The target is a bacterial ChsH2 C-terminal OB-fold domain-containing protein, possibly represented here by a single domain. Its site is a face of β-strands, rich in aromatic and aliphatic side chains and bordered by loops.

Target sequence: MAAEKREVILKEGLWSDERSTGGEVQLLGSECLDCGEVFSAPREIGLCGYCQSKNLKSIRLSTRGKIYSYTVIMQRPPVYYQGPVPYAIGFVELPEGVRVETLFTDCNFDDLQIGLEVELVLRKLHQDEAGNDVITYMFRPAA

The binder is a nanobody, starting from this sequence: EVQLVESGGGLVQAGGSLRLSCVASGITLEHHLLAWYRQPPGNERDWVATIWGEFTMYADSVKGRFTVSRDNAKNTLYLQMNSLEPEDTATYYCWDFFTQIWGQGTLVTVSS

Modelled complex:
């Protein structure tokens, strides 16, 4: 049976998606209510990585940040990435003080530099065996 | 459900070696972008190494001492740590980019 093509994600709870109501896509993170530290993505252990408090809340992280570091890769990636070659991987530092490992997209890789302002987007990683587009977050230079 | 479980941590003297393992269930690691991170006591979690296919990269502080690798038959990610220093003391975590899942961590303590 042929399945209808659709966008799918590998794991729920990584970002909020408010585009249907005029909002934006935002990564989810955690804020420690006891020490104020912010962490990317919900933590699997439920404890603050800095002070060990259980007193965490879920927050929406900023959609813009700055490139902390990056590498341009000329090798063909494994089959789970169907984007162009070369491609770039690195880290974005968000205003909340968290660093996020990510792919970079929608850019001339000669224009990447440490400190460049980038913004969160959702993009296709690959198409699964059912024909669905598997979607994840990436970052692109901010307009 | 996807799970990553680290093991192999322990107490080691400076100059020693350890090999950490991260066993995955619910995903096949072969095609995944995988990383090791570490969290020193009282500090933020820092990136250590990344592997994706044949591509590897390392933090400057561990280059030449640590090697990341993967055994696809065992669905296991490894971190070989040589020439350990007290500054390598941390809880080590494996991480998968595609699922964003972290392991629970394994503690490495390097004594002088």

Numbering is sequential along each chain, not by an antibody scheme. All structures and changes in binding are computed; none is measured. Each candidate carries mutations in the binder and is compared with the baseline, the best design up to that point.

The first candidate, p.Leu33Lys with p.Phe97Ile and p.Ile101Thr, scores far below the baseline. The original side chains lie against target Ile89, Thr136 and Tyr137, and Lys11, respectively. No reliable pose emerges, but a charge beside Ile89 and the loss of a ring beside Tyr137 are plausible costs.

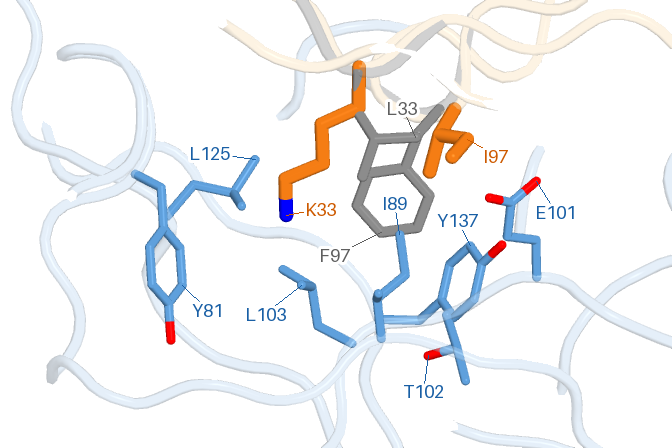
Mutations p.Phe97Ile and p.Leu33Lys, laid onto the earlier pose near target Ile89 and Tyr137, with old side chains gray, new ones orange and target residues blue. Each close-up shows one of several predicted models, with close polar atoms joined by dashes; some don't hold up in repeat predictions, and the text doesn't count them.

Pairing p.His31Tyr with p.Glu54Gly is predicted to weaken binding. In CDR1, tyrosine meets target Val79 and Tyr80 just as histidine does, and CDR2 position 54 still only grazes target Gln75. These contacts do not explain the decline.

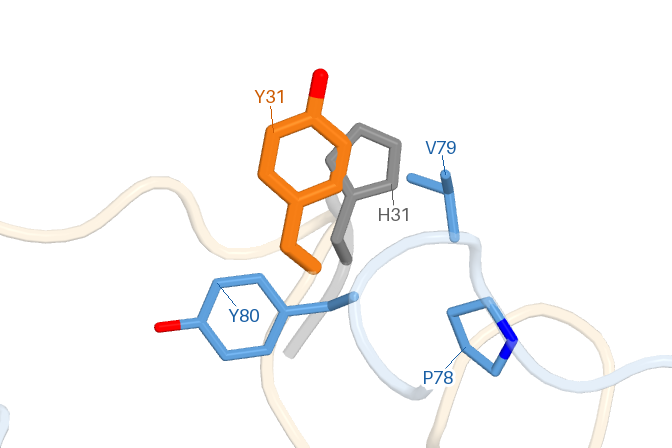
Mutation p.His31Tyr beside target Pro78, Val79 and Tyr80.

For p.His31Gly, p.Gly53Pro and p.Phe98Leu, the predicted effect is strongly negative, and the pose is uncertain. In the baseline, CDR3 residue Phe98 sits among target Leu10, Tyr80 and Leu125, a hydrophobic patch that leucine may cover less fully. Glycine also removes the side chain facing target Val79, while proline constrains the CDR2 backbone near target Pro78.

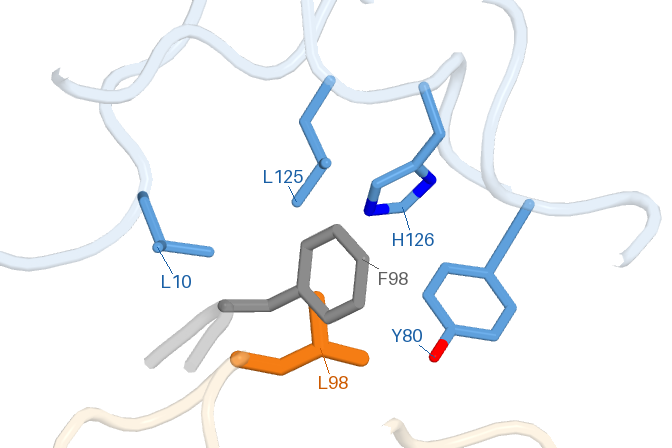
Mutation p.Phe98Leu among target Leu10, Tyr80 and Leu125.

The candidate with p.Met57Tyr and p.Phe98Val scores well below the baseline. It cannot be placed with confidence. A rigid ring replaces the flexible methionine resting on target Ile89, and valine is probably too short to span the patch that binder Phe98 covers.

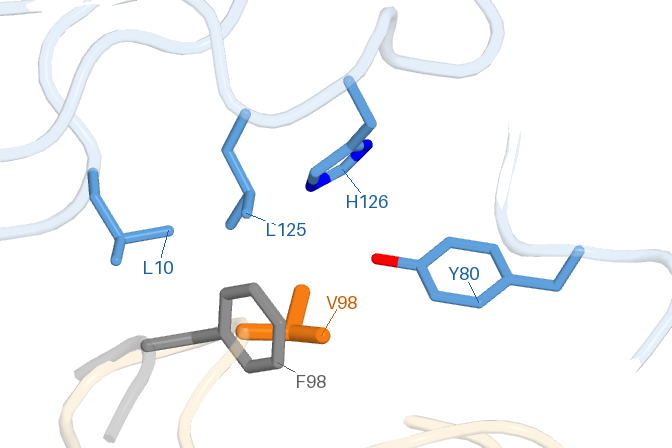
Mutation p.Phe98Val near target Leu10, Tyr80 and Leu125.

Together, p.Trp52Phe and p.Phe55Glu are predicted to be harmful. The binder shifts, and its residue 52 leaves target Pro78, Tyr81, Tyr87 and Leu103 for Ile73 and Ile89. Binder Phe55 previously covered those isoleucines and target Thr71; glutamate keeps only the threonine, perhaps because a carboxylate suits the nonpolar surface poorly. Contacts with target Val79, Gly49 and Thr136 also lapse, although one forms with Leu10.

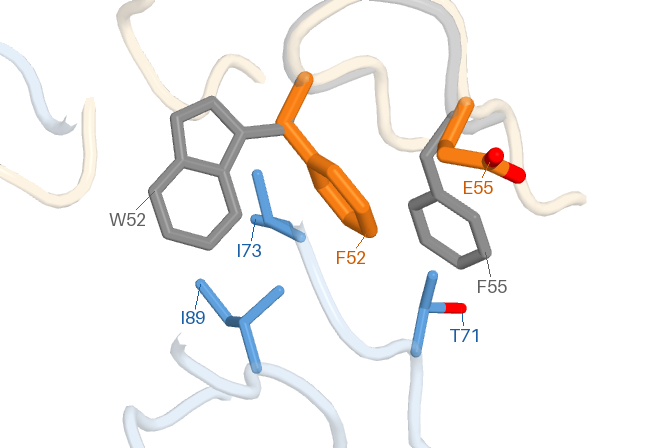
Mutations p.Trp52Phe and p.Phe55Glu near target Thr71, Ile73 and Ile89, with the old binder laid onto the new pose.

Combining p.Phe98Asp and p.Ile101Leu has a large negative predicted effect. No dependable pose is found. The exchange beside target Lys11 is conservative, so the likelier problem is the charge introduced at the hydrophobic patch around target Leu125.

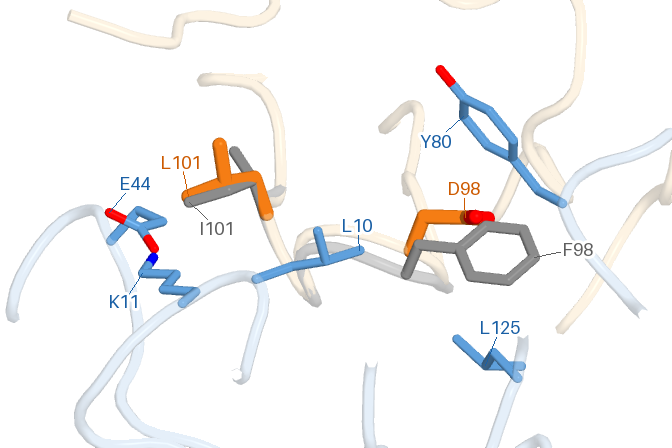
Mutations p.Phe98Asp and p.Ile101Leu, laid onto the earlier pose near target Leu10, Lys11, Tyr80 and Leu125.

With p.Thr50Gln, p.Phe55Ile and p.Thr99Val, binding is predicted to weaken sharply, and the arrangement is unresolved. Binder Thr50 hydrogen-bonds to target Glu101 in the baseline, a geometry the longer glutamine may not reproduce. Position 55 loses its ring over target Ile73 and Ile89, whereas binder Thr99 has only marginal contact with target Lys11 and Leu14 to lose.

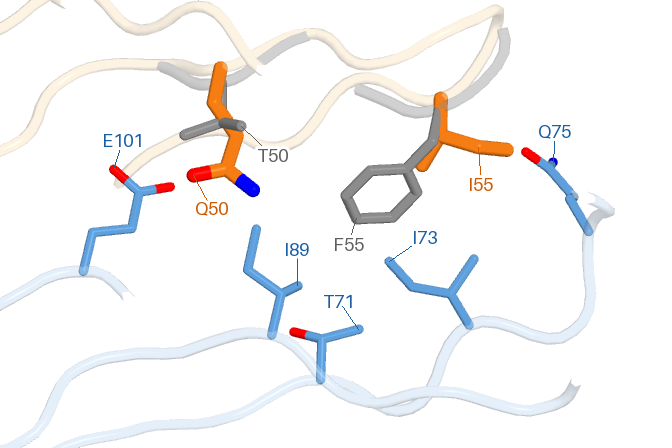
Mutations p.Phe55Ile and p.Thr50Gln, laid onto the earlier pose near target Ile73, Ile89 and Glu101.

The pair p.His31Phe and p.Gly53Tyr scores below the baseline. Its pose is too uncertain to interpret. Position 31 loses its polar nitrogens beside target Val79 and Tyr80, and tyrosine may crowd target Pro78, which the glycine just brushes.

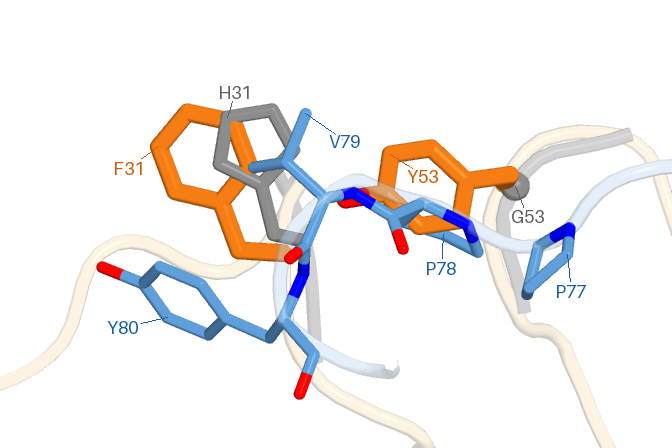
Mutations p.His31Phe and p.Gly53Tyr, laid onto the earlier pose beside target Pro77, Pro78, Val79 and Tyr80.

Bringing p.Thr50Gln and p.Phe98Val together is predicted to be very harmful. Again there is no trustworthy pose. Both the hydrogen bond to target Glu101 and the cover over target Leu10, Tyr80 and Leu125 are at risk, and their contributions cannot be separated.

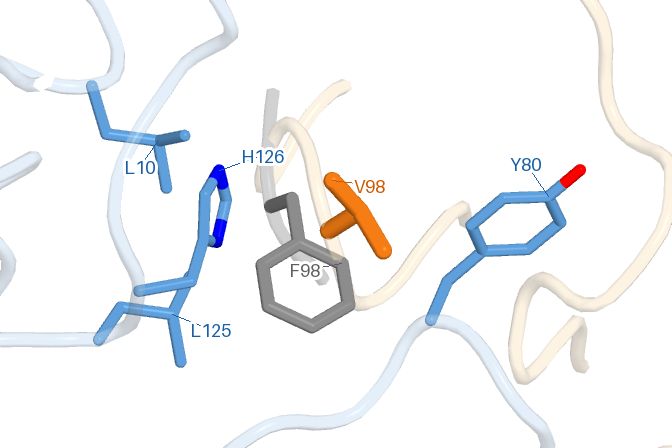
Mutation p.Phe98Val with target Leu10, Tyr80, Leu125 and His126.

The candidate with p.His31Tyr, p.Trp52Phe and p.Phe55Gly scores far above the baseline and replaces it. Binder Tyr31 keeps target Val79 and Tyr80. Binder Phe52 retains the tryptophan's partners, target Pro78, Tyr81, Tyr87 and Leu103, and adds Ile89, which position 55 gives up; the glycine only skims target Ile73. Elsewhere, binder Glu44 settles against target Phe39 and Tyr50, and binder Thr50 against target Glu101. Contacts with target Gly49 and Lys11, from binder Gln39 and Ile101, are lost, as is a hydrogen bond to target Tyr137.

Both p.His31Tyr and p.Trp52Phe previously appeared in lower-scoring candidates, so context seems to matter. Glycine may let the smaller ring seat well, but no candidate isolates it. All three mutations are carried forward.

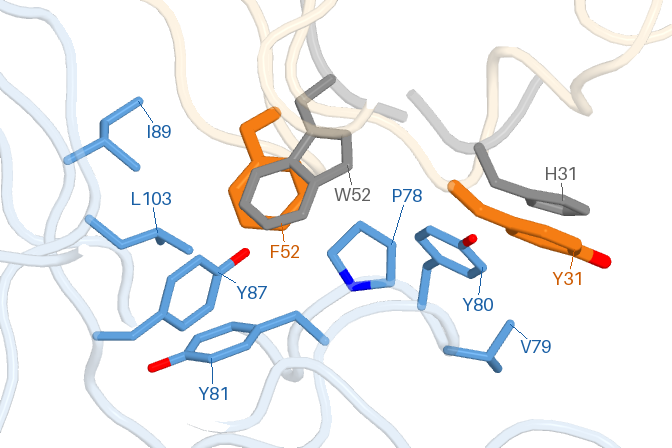
Mutations p.Trp52Phe and p.His31Tyr among target Pro78, Val79, Tyr80, Tyr81, Tyr87, Ile89 and Leu103.

Adding p.Glu30Asp and p.Thr99Pro is predicted to weaken binding greatly. The original residues only graze target Pro78 and Lys11, so contacts offer little explanation, and no reliable pose results. Proline might distort CDR3 next to binder Phe98.

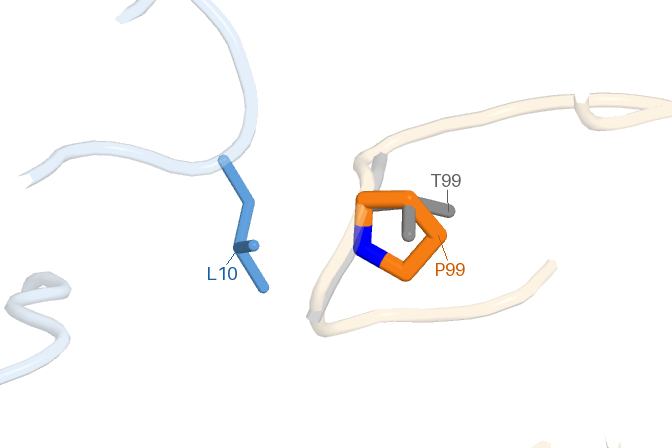
Mutation p.Thr99Pro, laid onto the earlier pose near target Leu10.

The predicted effect of p.Tyr31Lys, p.Phe98Thr and p.Gln100Ile is strongly negative, with the binder's placement in doubt. Both rings adjoining target Tyr80 give way to polar or charged side chains, probably reducing hydrophobic burial. A branched residue also replaces the glutamine lying along target Lys11 and Leu14.

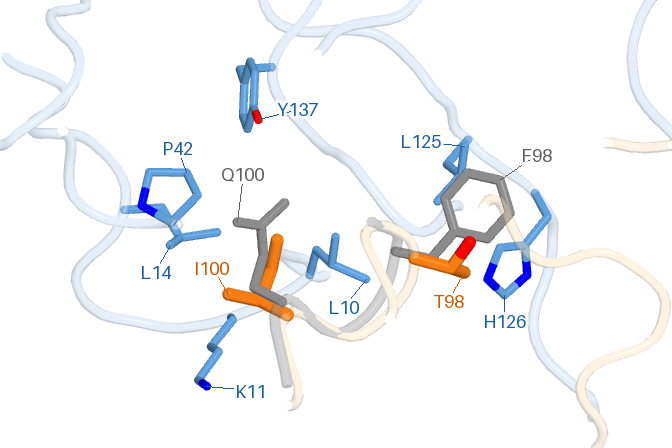
Mutations p.Gln100Ile and p.Phe98Thr near target Leu10, Lys11, Leu14 and Leu125.

A candidate carrying p.Tyr31Asp, p.Glu54Tyr and p.Ile101Thr scores far below the baseline. Binder Asp31 stays against target Val79 and trades packing against target Tyr80 for a backbone hydrogen bond. Positions 54 and 101 keep their partners, target Gln75 and, faintly, Lys11. Binder Phe52, however, slips from target Pro78 and Tyr81 toward Ile73, and binder Glu44 leaves target Tyr50. The displaced ring may explain the loss, even though binder Phe98 now reaches target Tyr81.

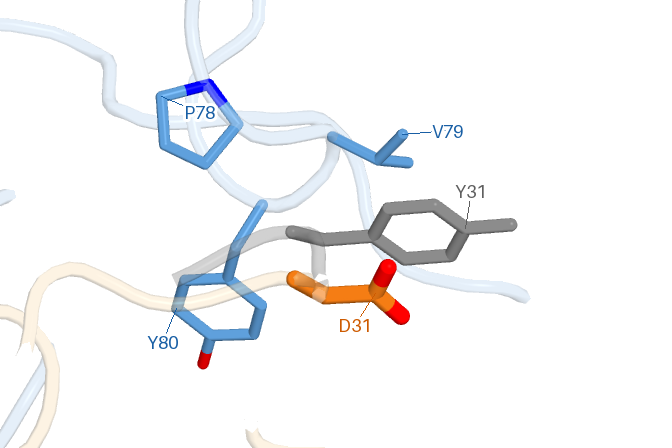
Mutation p.Tyr31Asp beside target Pro78, Val79 and Tyr80.

The pair p.Leu29Val and p.Tyr31Asp is predicted to strengthen binding, and both mutations enter the baseline. Position 29 has no steady target contact before or after, and binder Asp31 keeps target Tyr80 while releasing Val79. The contacts do not account for the gain, though valine could adjust the shape of CDR1. Aspartate is evidently acceptable here, which suggests that the previous candidate suffers from its other mutations or their combination.

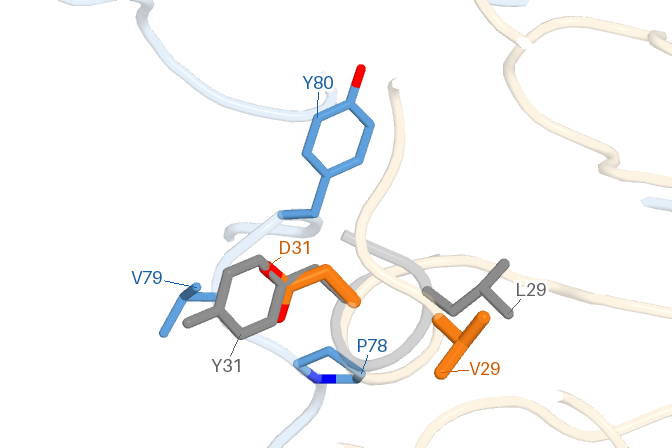
Mutations p.Tyr31Asp and p.Leu29Val near target Pro78, Val79 and Tyr80.

Introducing p.Gly53Ser, p.Gly55Ala and p.Phe98Tyr is predicted to be markedly harmful. Serine brushes target Gln75, Arg76 and Tyr87 instead of Pro78 and Tyr87, and alanine presses more closely on target Ile73. Binder Tyr98 keeps target Leu125 but loses Leu10 and Tyr80, possibly because its hydroxyl fits the patch poorly. Binder Phe52 also loses target Tyr81, and binder Glu44 leaves target Gly49 and approaches the like-charged target Glu37. New contacts with target Ile89 and Phe91 apparently do not compensate.

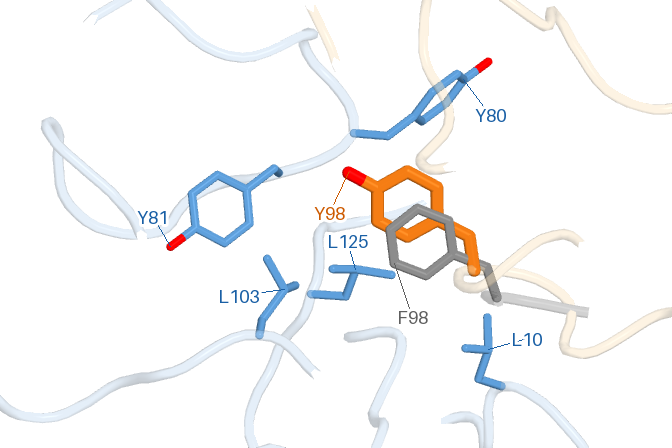
Mutation p.Phe98Tyr among target Leu10, Tyr80, Tyr81, Leu103 and Leu125.

With p.Glu54Asn and p.Trp95Ser, the candidate scores well below the baseline and lacks a dependable pose. The original residues rest against target Gln75 and Glu101, respectively. Losing the broad indole at the base of CDR3 is the larger change and could leave a cavity.

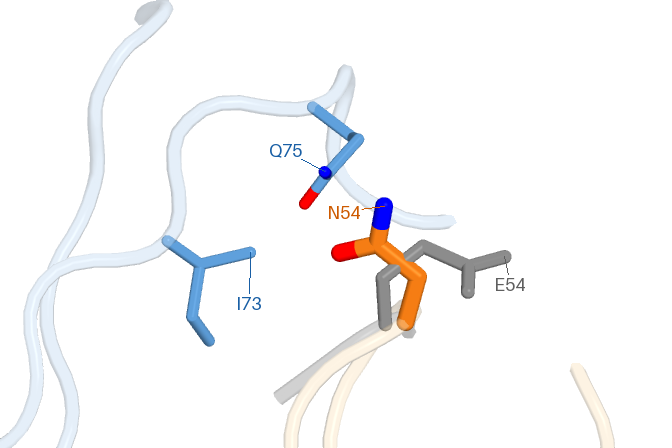
Mutation p.Glu54Asn, laid onto the earlier pose near target Ile73 and Gln75.

For p.Glu30Ile, p.Phe52Arg and p.Thr99Asp, the predicted effect is large and negative, and the pose is unresolved. Positions 30 and 99 are peripheral, near target Pro78 and Lys11. Arginine, by contrast, brings a charge to the nonpolar pocket that binder Phe52 occupies, making it the likeliest cause.

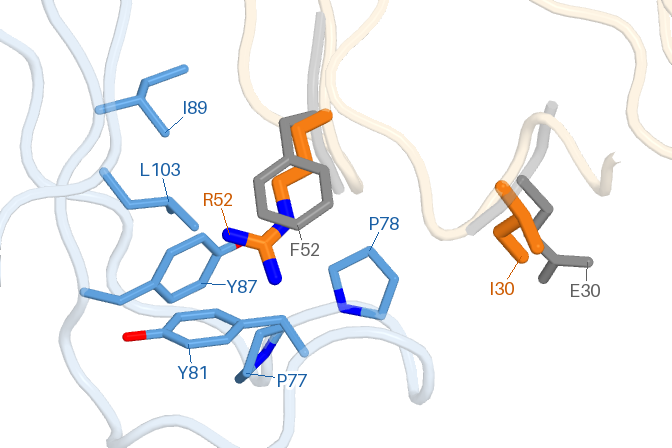
Mutations p.Phe52Arg and p.Glu30Ile, laid onto the earlier pose near target Pro78, Tyr81, Tyr87, Ile89 and Leu103.

The best design overall carries p.Leu29Val, p.His31Asp, p.Trp52Phe and p.Phe55Gly. It scores far above the start, and its interface is predicted with confidence.

Final sequence: EVQLVESGGGLVQAGGSLRLSCVASGITVEDHLLAWYRQPPGNERDWVATIFGEGTMYADSVKGRFTVSRDNAKNTLYLQMNSLEPEDTATYYCWDFFTQIWGQGTLVTVSS

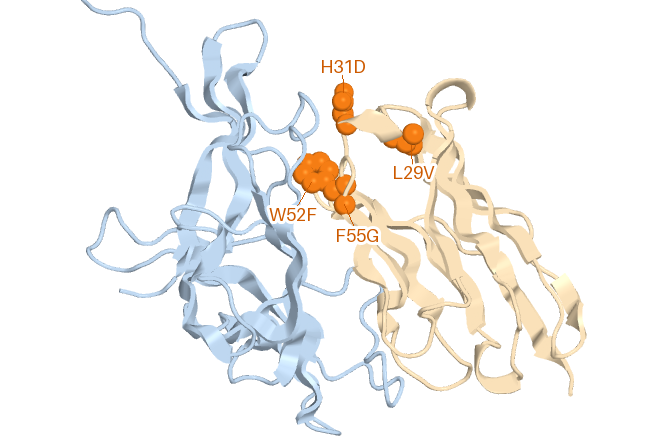
The final complex, with the target pale blue, the binder pale orange and side chains that differ from the start as orange spheres.

The predictions favor nonpolar rings at two places on this target. Binder Phe52 fills the pocket of target Pro78, Tyr81, Tyr87, Ile89 and Leu103, with glycines nearby at 53 and 55. Binder Phe98 covers target Leu10, Tyr80 and Leu125, and every candidate replacing it scores far lower, though always with other mutations present.

Around target Glu101, the favored design keeps a short hydrogen-bonding residue, binder Thr50, and the aromatic Trp95 and Phe97. Binder Met57 and Trp47 supply hydrophobic cover around target Phe91, while framework Glu44 forms a salt bridge with target Arg43. Binder Gln100 lies along target Lys11 and Leu14, and binder Asp31 and His32 meet target Tyr80, where position 31 need not be aromatic.

Because no mutation is tested alone, the cautions are inferences. The predictions disfavor charge in the hydrophobic patches, smaller or more polar residues at 98, glutamine at 50, loss of the rings at 95 and 97, added bulk at 53 and proline at 99.